# Designing a minibinder against segregation and condensation protein B

The target is segregation and condensation protein B from Alicyclobacillaceae, or possibly one domain of it.

Target sequence: MILPMLGALEAILFAAGSEGVTDEELAEILQLPVHECRSLCEALQEAYDERGSGLQVVQLGGSWQLLTRPEHAVYLRRMAASPMSTHLSPAALEVLAIVAYRQPISRAEIEMVRGVQSDRAIHTLVHRQLIAEVGRQDAPGRPILYGTTQTFLQAFGLRSLDDLPPLPPEPEDPEALSLFQKPPAWPRD

The site combines a largely nonpolar helical surface with a long, proline-rich loop. The binder has 67 residues and three helices.

Starting binder: MDEKEQKLMELYFYYIFALAKKNVEDKEELEEALSKLYEYVREIFDFSDDDIFDEIFEEMKEDFFSI

Modelled complex:
């Protein structure tokens, strides 16, 4: 019985966001006495604390809130300060990396490197203007050749593509393990 | 490490992970390649004691293998 109510409380606090909810509001929502709502909040608070969650449940100014913990503030400040504060999926980042280093490159060539279909990732990157058509391949169907944009350079703080980290020597088939050589020092700006 | 370098590190990891996955089919060999990649990236980005780097790398590795 109490476990289903803890889940409902968690959902309410998540949905309420920075406004939070008072004991009285919870009593109306949950159809419980105020003292039981307070006990549920304290139980949820303890559960979050016990598991070492990055989130906490606290009461501030009479309202219960689900908040991040102060010890993680440095990460949250970094996230908020990003000029391009959109997070790409792992698949989209993989495709973006391939285009950045192999451009001009077609979808088929991207898929050969990845070993999987990439249509959704390419569509996302085009929509966010991180890649664009830069030409057409001279092959049947005249497939689009993709490259990175000025938006990409700005998002990654690059003056030009020459500022990308250097790659190890081109990998030998099939030994990707030989990718690692002592790199040149990365330019600092 | 500043934000630019962190983003470039992540991009570089994704490229190298894609190459390793494409060229190495044996799971044990792939794990060895990723260990070498980890050491190489730490030298490029010149941070040896940043627990944040280790956490990001492990998260990206788990995401990569879950595909």
């Amino acid at each position: 019985m109490i476990l289903p109510m803890l889940g409902a409380l968690e959902a309410i606090l998540f949905a309420a966001g920075s406004e939070g909810v008072t004991d009285e509001e919870l009593a109306e929502i949950l159809q419980l006495p105020v003292h039981e709502c307070r006990s549920l909040c304290e139980a949820l608070q303890e559960a979050y604390d016990e598991r070492g969650s990055g989130l906490q449940v606290v009461q501030l100014g009479g309202s219960w809130q689900l908040l991040t913990r102060p010890e993680h503030a440095v990460y949250l400040r970094r996230m908020a300060a990003s000029p391009m504060s959109t997070h790409l999926s792992p698949a989209a980042l993989e495709v973006l990396a391939i285009v950045a280093y192999r451009q001009p490159i077609s979808r088929a060539e991207i898929e050969m490197v990845r070993g999987v279909q990439s249509d959704r990732a390419i569509h996302t990157l085009v929509h966010r203007q991180l890649i664009a058509e830069v030409g057409r391949q001279d092959a049947p169907g005249r497939p689009i050749l993709y490259g990175t944009t000025q938006t990409f350079l700005q998002a990654f703080g690059l003056r030009s593509l020459d500022d990308l980290p250097p790659l190890p020597p081109e990998p030998e088939d099939p030994e990707a393990l030989s990718l690692f050589q002592k790199p040149p020092a990365w330019p600092r700006d | 490490m500043d934000e630019k370098e962190q983003k470039l590190m992540e991009l570089y990891f994704y490229y190298i992970f894609a190459l390793a996955k494409k060229n190495v089919e044996d799971k044990e060999e792939l794990e060895e390649a990723l260990s070498k990649l980890y050491e190489y990236v730490r030298e490029i980005f010149d941070f040896s004691d940043d627990d944040i780097f280790d956490e990001i790398f492990e998260e990206m590795k788990e995401d990569f293998f879950s595909i």

All structures and effects on binding here are computed predictions, not measurements. Each variant is made from, and compared with, the baseline, the best design so far.

## Helix 1 and its neighbouring helices

Variant 1 is L11Y+Y12M, in helix 1. The starting binder has no reliable placement on the target, so its contacts are unknown. Is predicted binding increased, decreased or unchanged?

Result: Decreased. The placement stays uncertain, leaving no contacts to explain why.

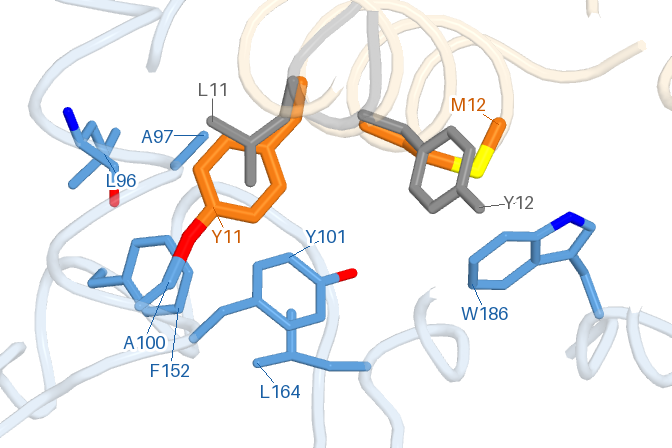
L11Y+Y12M near target Leu96, Tyr101 and Phe152, with old side chains gray, new ones orange and target residues blue. In every panel, a dashed line is a polar contact in that particular model; a bond that most other predictions lack is treated as absent in the text.

Variant 2 is Y15N+I44P, in helices 1 and 2, again with no known contacts. Does it push predicted affinity up or down?

Result: Down. The binder still does not settle. Losing an aromatic ring or putting proline in a helix could each be responsible.

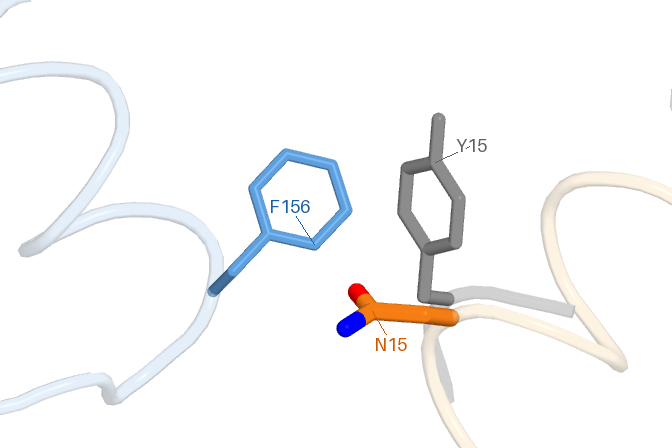
Y15N near target Phe156, with the old binder overlaid on the new pose.

Variant 3 is E5D+E29F, replacing glutamates in helices 1 and 2. Is the binder predicted to be stickier?

Result: No, about equally sticky. Its position remains unresolved, and the starting design stays the baseline.

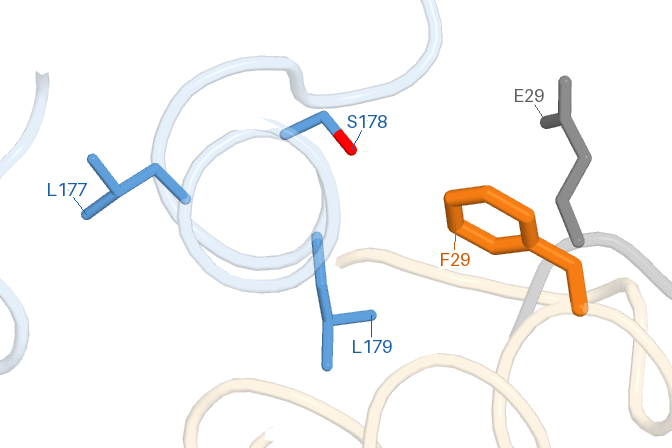
E29F near target Leu177, Ser178 and Leu179.

Variant 4 is D63K, reversing a charge in helix 3. Would the binder be expected to bind better or worse?

Result: Far better, and D63K is carried forward. The binder now has a defined pose, yet Lys63 makes no consistent target contact. The benefit may be indirect, perhaps from easing repulsion in a very acidic helix.

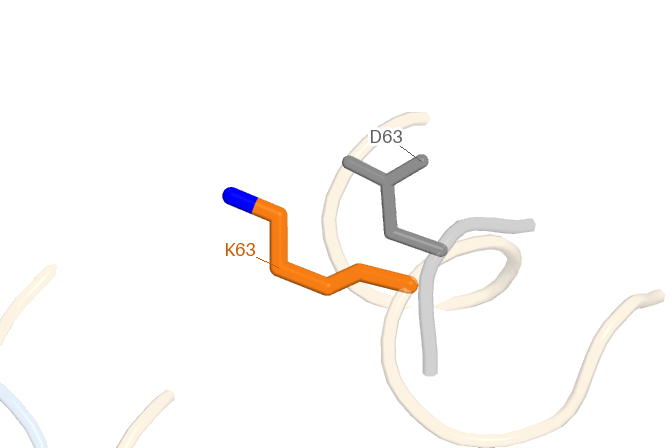
D63K, with the old binder overlaid on the new pose and no target residue near enough to draw.

## Along the target's long loop

Variant 5 is F17L+Y40F. Binder Phe17 rests on target Phe180. Tyr40, in helix 2, lies against target Leu167, Pro168 and Pro169 and hydrogen-bonds to the Leu167 backbone. Is predicted binding increased, decreased or unchanged?

Result: Greatly decreased, and the pose becomes uncertain again. Phenylalanine lacks the hydroxyl for that bond, though losing the ring at position 17 may also matter.

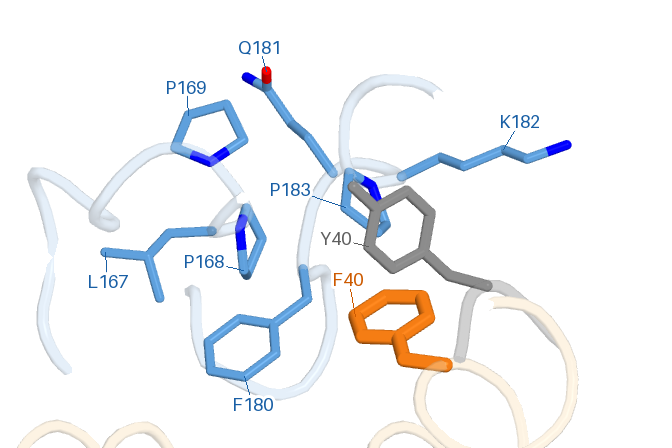
Y40F near target Leu167, Pro168, Pro169 and Phe180.

Variant 6 is K4E+N23S, at opposite ends of helix 1. Lys4 hydrogen-bonds to the target's Gln154 backbone and touches Phe156 and Gly157, while Asn23 grazes target Leu179. Does modelled affinity go up or down?

Result: Down. Glu4 only brushes Gly157. Ser23 sits against Leu179, but binder Ala20 loses its backbone hydrogen bond to that residue. Glutamate cannot replace lysine as a hydrogen-bond donor, which may contribute.

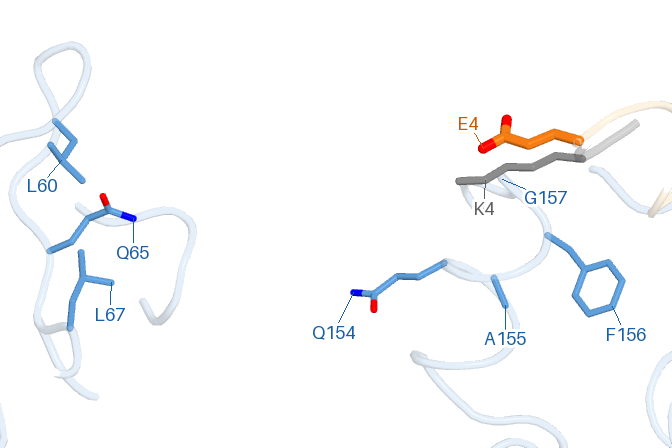
K4E near target Gln154, Phe156 and Gly157.

Variant 7 is F17I+Y40L, replacing the ring on target Phe180 and the tyrosine bonded to target Leu167. Should this binder be stickier?

Result: No, it is predicted to be less sticky. Ile17 has no lasting contact. Leu40 meets target Pro168, Phe180 and Pro183 but cannot make the hydrogen bond, and binder Ala20 releases target Leu179. New packing apparently fails to make up for these losses.

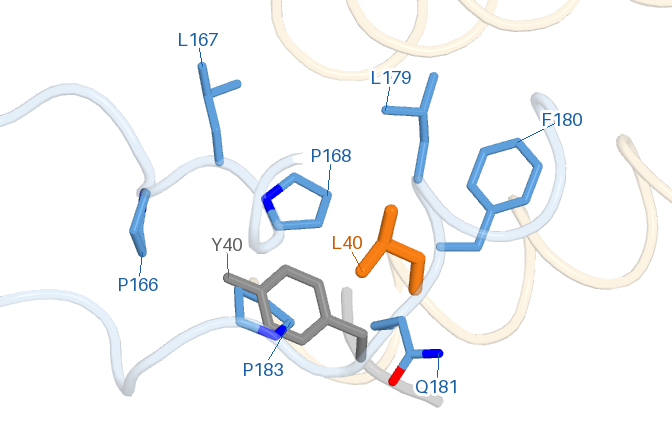
Y40L near target Leu167, Pro168, Phe180 and Pro183.

Variant 8 is L19K+Y40F. Binder Leu19 touches target Pro183, and Tyr40 holds the loop backbone. Would predicted binding be better or worse?

Result: Worse, so the baseline still carries only D63K. Lys19 forms a salt bridge with target Glu170, but Phe40 keeps only Pro168. Every variant lacking the Tyr40 hydroxyl falls behind, suggesting that it matters, although none isolates it.

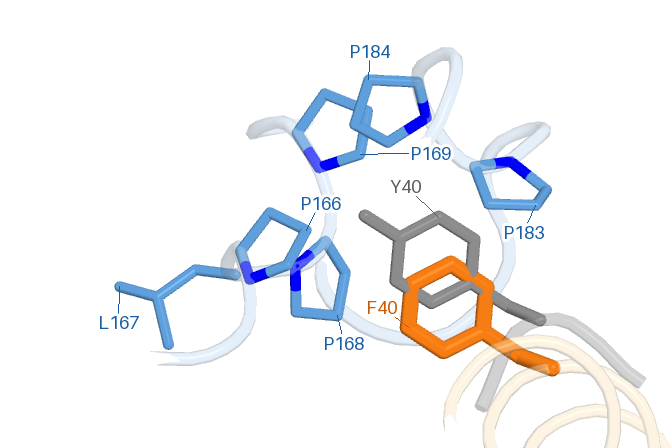
Y40F near target Pro166, Leu167, Pro168 and Pro169.

## Where helix 1 meets the target's helices

Variant 9 is Q6I+A18L. Gln6 has no regular partner, and Ala18 touches target Glu94. Is computed binding increased, decreased or unchanged?

Result: Increased, and both changes join the baseline. Ile6 reaches target Ala73 and Arg77, while Leu18 settles on target Ile98. Added nonpolar packing probably helps, at either position or both.

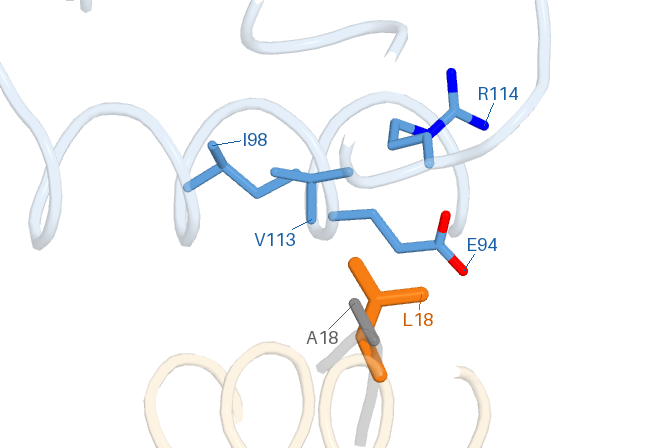
A18L near target Glu94, Ile98, Val113 and Arg114.

Variant 10 is E10D+F45R. Glu10 makes a salt bridge with target Arg77, and Phe45, in helix 2, covers target Pro165. Which way does predicted affinity move?

Result: Down. Both contacts survive, but binder Tyr12 loses target Leu167 and binder Ala20 loses target Phe180. A shorter acid, or a charge against proline, may disturb the fit.

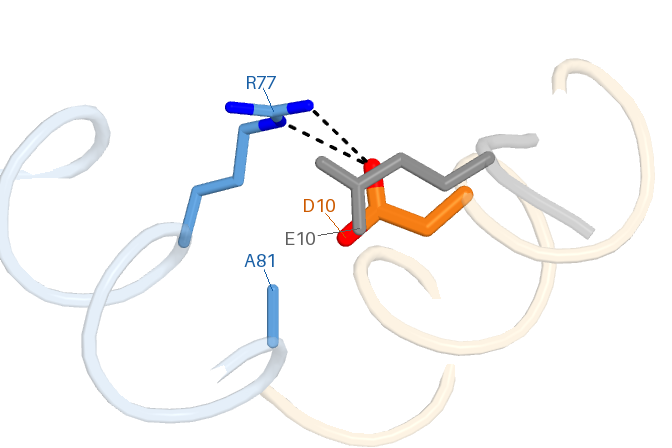
E10D near target Arg77 and Ala81.

Variant 11 is L19E. In this baseline, Leu19 leans on target Phe180. Does the change make the modelled binder stickier?

Result: No, about equally sticky, and it is not kept. Glu19 retains Phe180 and adds a salt bridge with target Arg102. The cost of stripping water from the charges may cancel the gain.

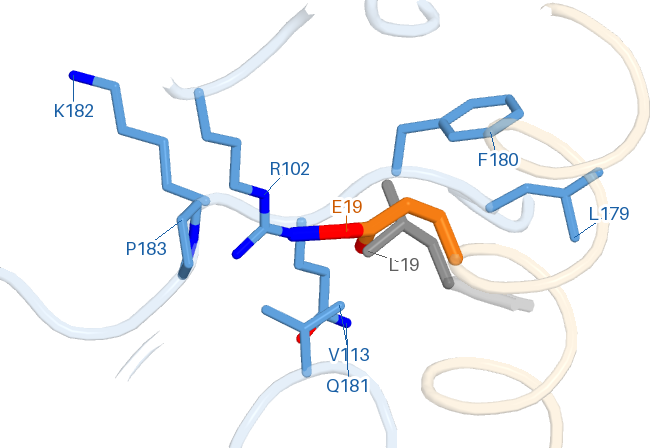
L19E near target Arg102 and Phe180.

Variant 12 is K7L+F64Y. Lys7 lies against target Phe156, and Phe64, in helix 3, just reaches target Glu94. Should we expect better or worse binding?

Result: Better, and both changes are kept. Leu7 contacts target Met84 as well as Phe156, and Tyr64 hydrogen-bonds to Glu94. Leucine suits nonpolar neighbours and a hydroxyl suits a carboxylate, so either could explain the gain.

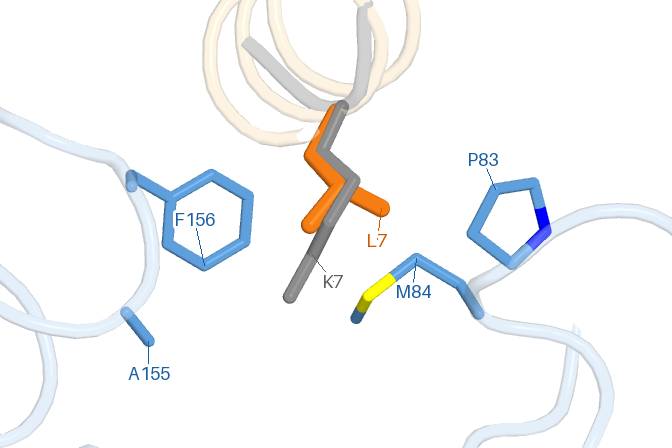
K7L near target Met84 and Phe156.

Variant 13 is L11V+Y12V. Leu11 nestles among target Leu96, Ala97, Phe152 and Phe156. Tyr12 touches target Tyr101 and Pro165 through Leu167, and hydrogen-bonds to the Pro166 backbone. Is predicted binding increased, decreased or unchanged?

Result: Greatly decreased. Val11 keeps only Ala97 and Phe156, and Val12 only Pro165. Valine is probably too short to fill this part of the site, and it also favors helices less than leucine does.

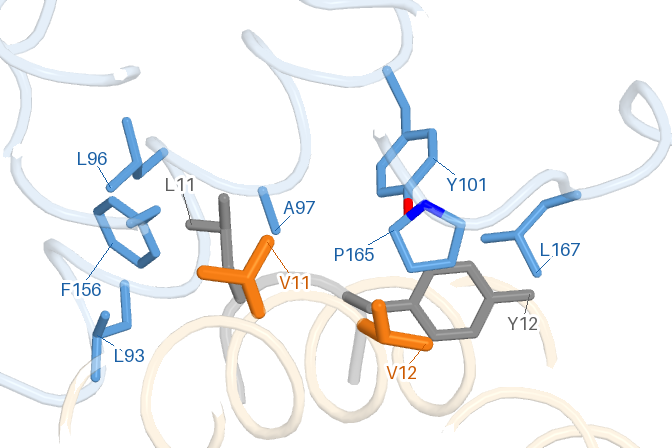
L11V+Y12V near target Ala97, Tyr101, Phe156 and Pro165.

## Around the target's Leu179 and Phe180

Variant 14 is E29I+E32I, in helix 2. Glu29 touches target Leu179, while Glu32 has no stable partner. Does computed affinity go up or down?

Result: Neither direction, it seems, and the baseline stands. Both isoleucines skim target Ala176, and Ile29 also skims Glu175, probably burying too little surface to help.

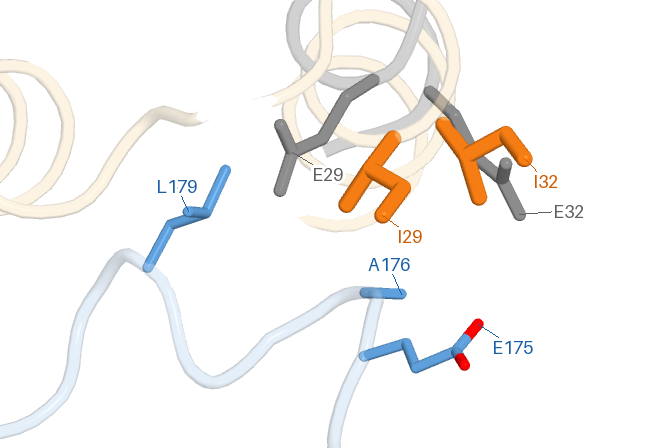
E29I+E32I near target Glu175, Ala176 and Leu179.

Variant 15 is L19E again, on a baseline where Leu19 touches target Pro183. Is the binder predicted to be stickier?

Result: No, about equally sticky, so leucine stays. Glu19 again meets target Arg102 and Phe180, while binder Lys22 loses a hydrogen bond to the target's Met112 backbone. The exchange appears roughly even.

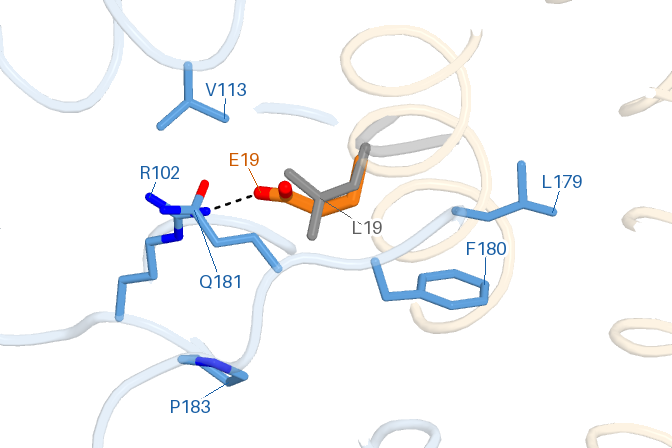
L19E near target Arg102, Phe180 and Pro183.

Variant 16 is L37I+E55R. Leu37, in helix 2, rests on target Phe180, and Glu55, in helix 3, forms a salt bridge with target Arg78. Would modelled binding be better or worse?

Result: Better, and this becomes the baseline. Ile37 keeps Phe180, while Arg55 finds no lasting partner. The pose shifts, bringing binder Tyr15 and Leu18 against target Trp186. That repacking may explain the gain, but neither change can be credited alone.

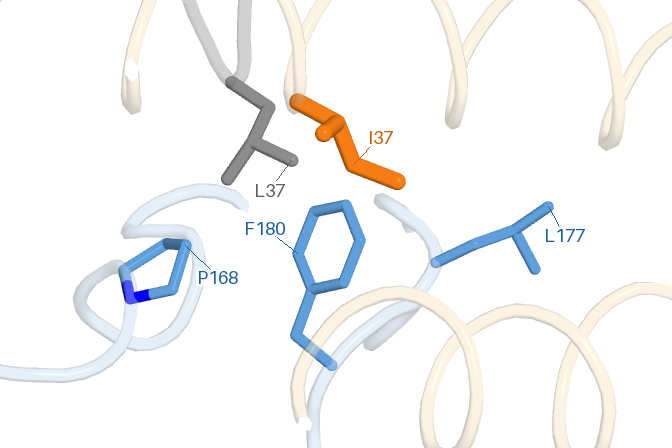
L37I near target Pro168, Leu177 and Phe180.

Variant 17 is I16L+L19K. Ile16 touches target Pro168 and Phe180, and Leu19 now sits among target Leu167, Phe180 and Trp186. Is predicted binding increased, decreased or unchanged?

Result: Decreased. Leu16 keeps both partners, but Lys19 lies near the target's positive Arg102, and binder Tyr15 and Leu18 lose Trp186. Repulsion and lost packing are plausible causes in this pose.

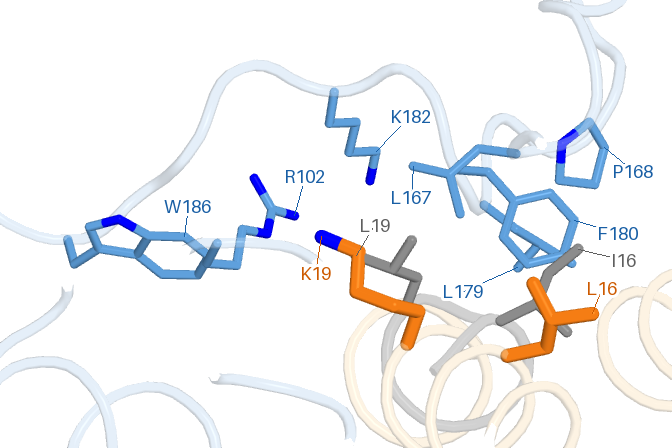
I16L+L19K near target Arg102, Pro168, Phe180 and Trp186.

## The whole interface

The best design is variant 16, which carries Q6I+K7L+A18L+L37I+E55R+D63K+F64Y. It has a confidently modelled interface and is predicted to bind far better than the start.

Final binder: MDEKEILLMELYFYYIFLLAKKNVEDKEELEEALSKIYEYVREIFDFSDDDIFDRIFEEMKEKYFSI

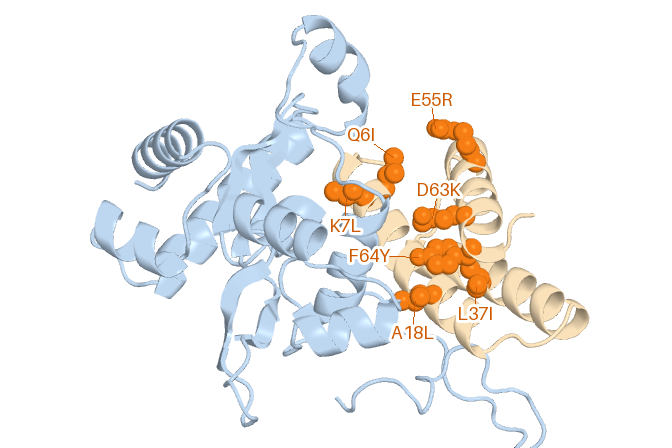
The final complex, with the target pale blue, the binder pale orange and side chains that differ from the start as orange spheres.

The predictions favor a bulky, nonpolar face on helix 1. Binder Leu7, Leu8 and Leu11 gather around target Phe156, while Tyr15, Leu18 and Leu19 meet target Trp186. Binder Ile16 and Ile37 hold target Phe180, and Ile44 and Phe45 cover target Pro165.

They also favor side chains that hydrogen-bond to the target's backbone: Lys4 to Gln154, Tyr12 and Tyr40 to the Pro166–Leu167 stretch, and Asn23 to Leu179 and Gln181. In helix 3, Tyr64 bonds to target Glu94, and lysine is strongly preferred to aspartate at position 63 despite lacking a steady contact.

The changes to avoid, each seen only alongside another, are shrinking binder positions 11 and 12, removing the Tyr40 hydroxyl, making position 4 acidic and putting lysine at position 19. A new salt bridge at position 19, or isoleucines that merely skim the loop, bring no predicted gain.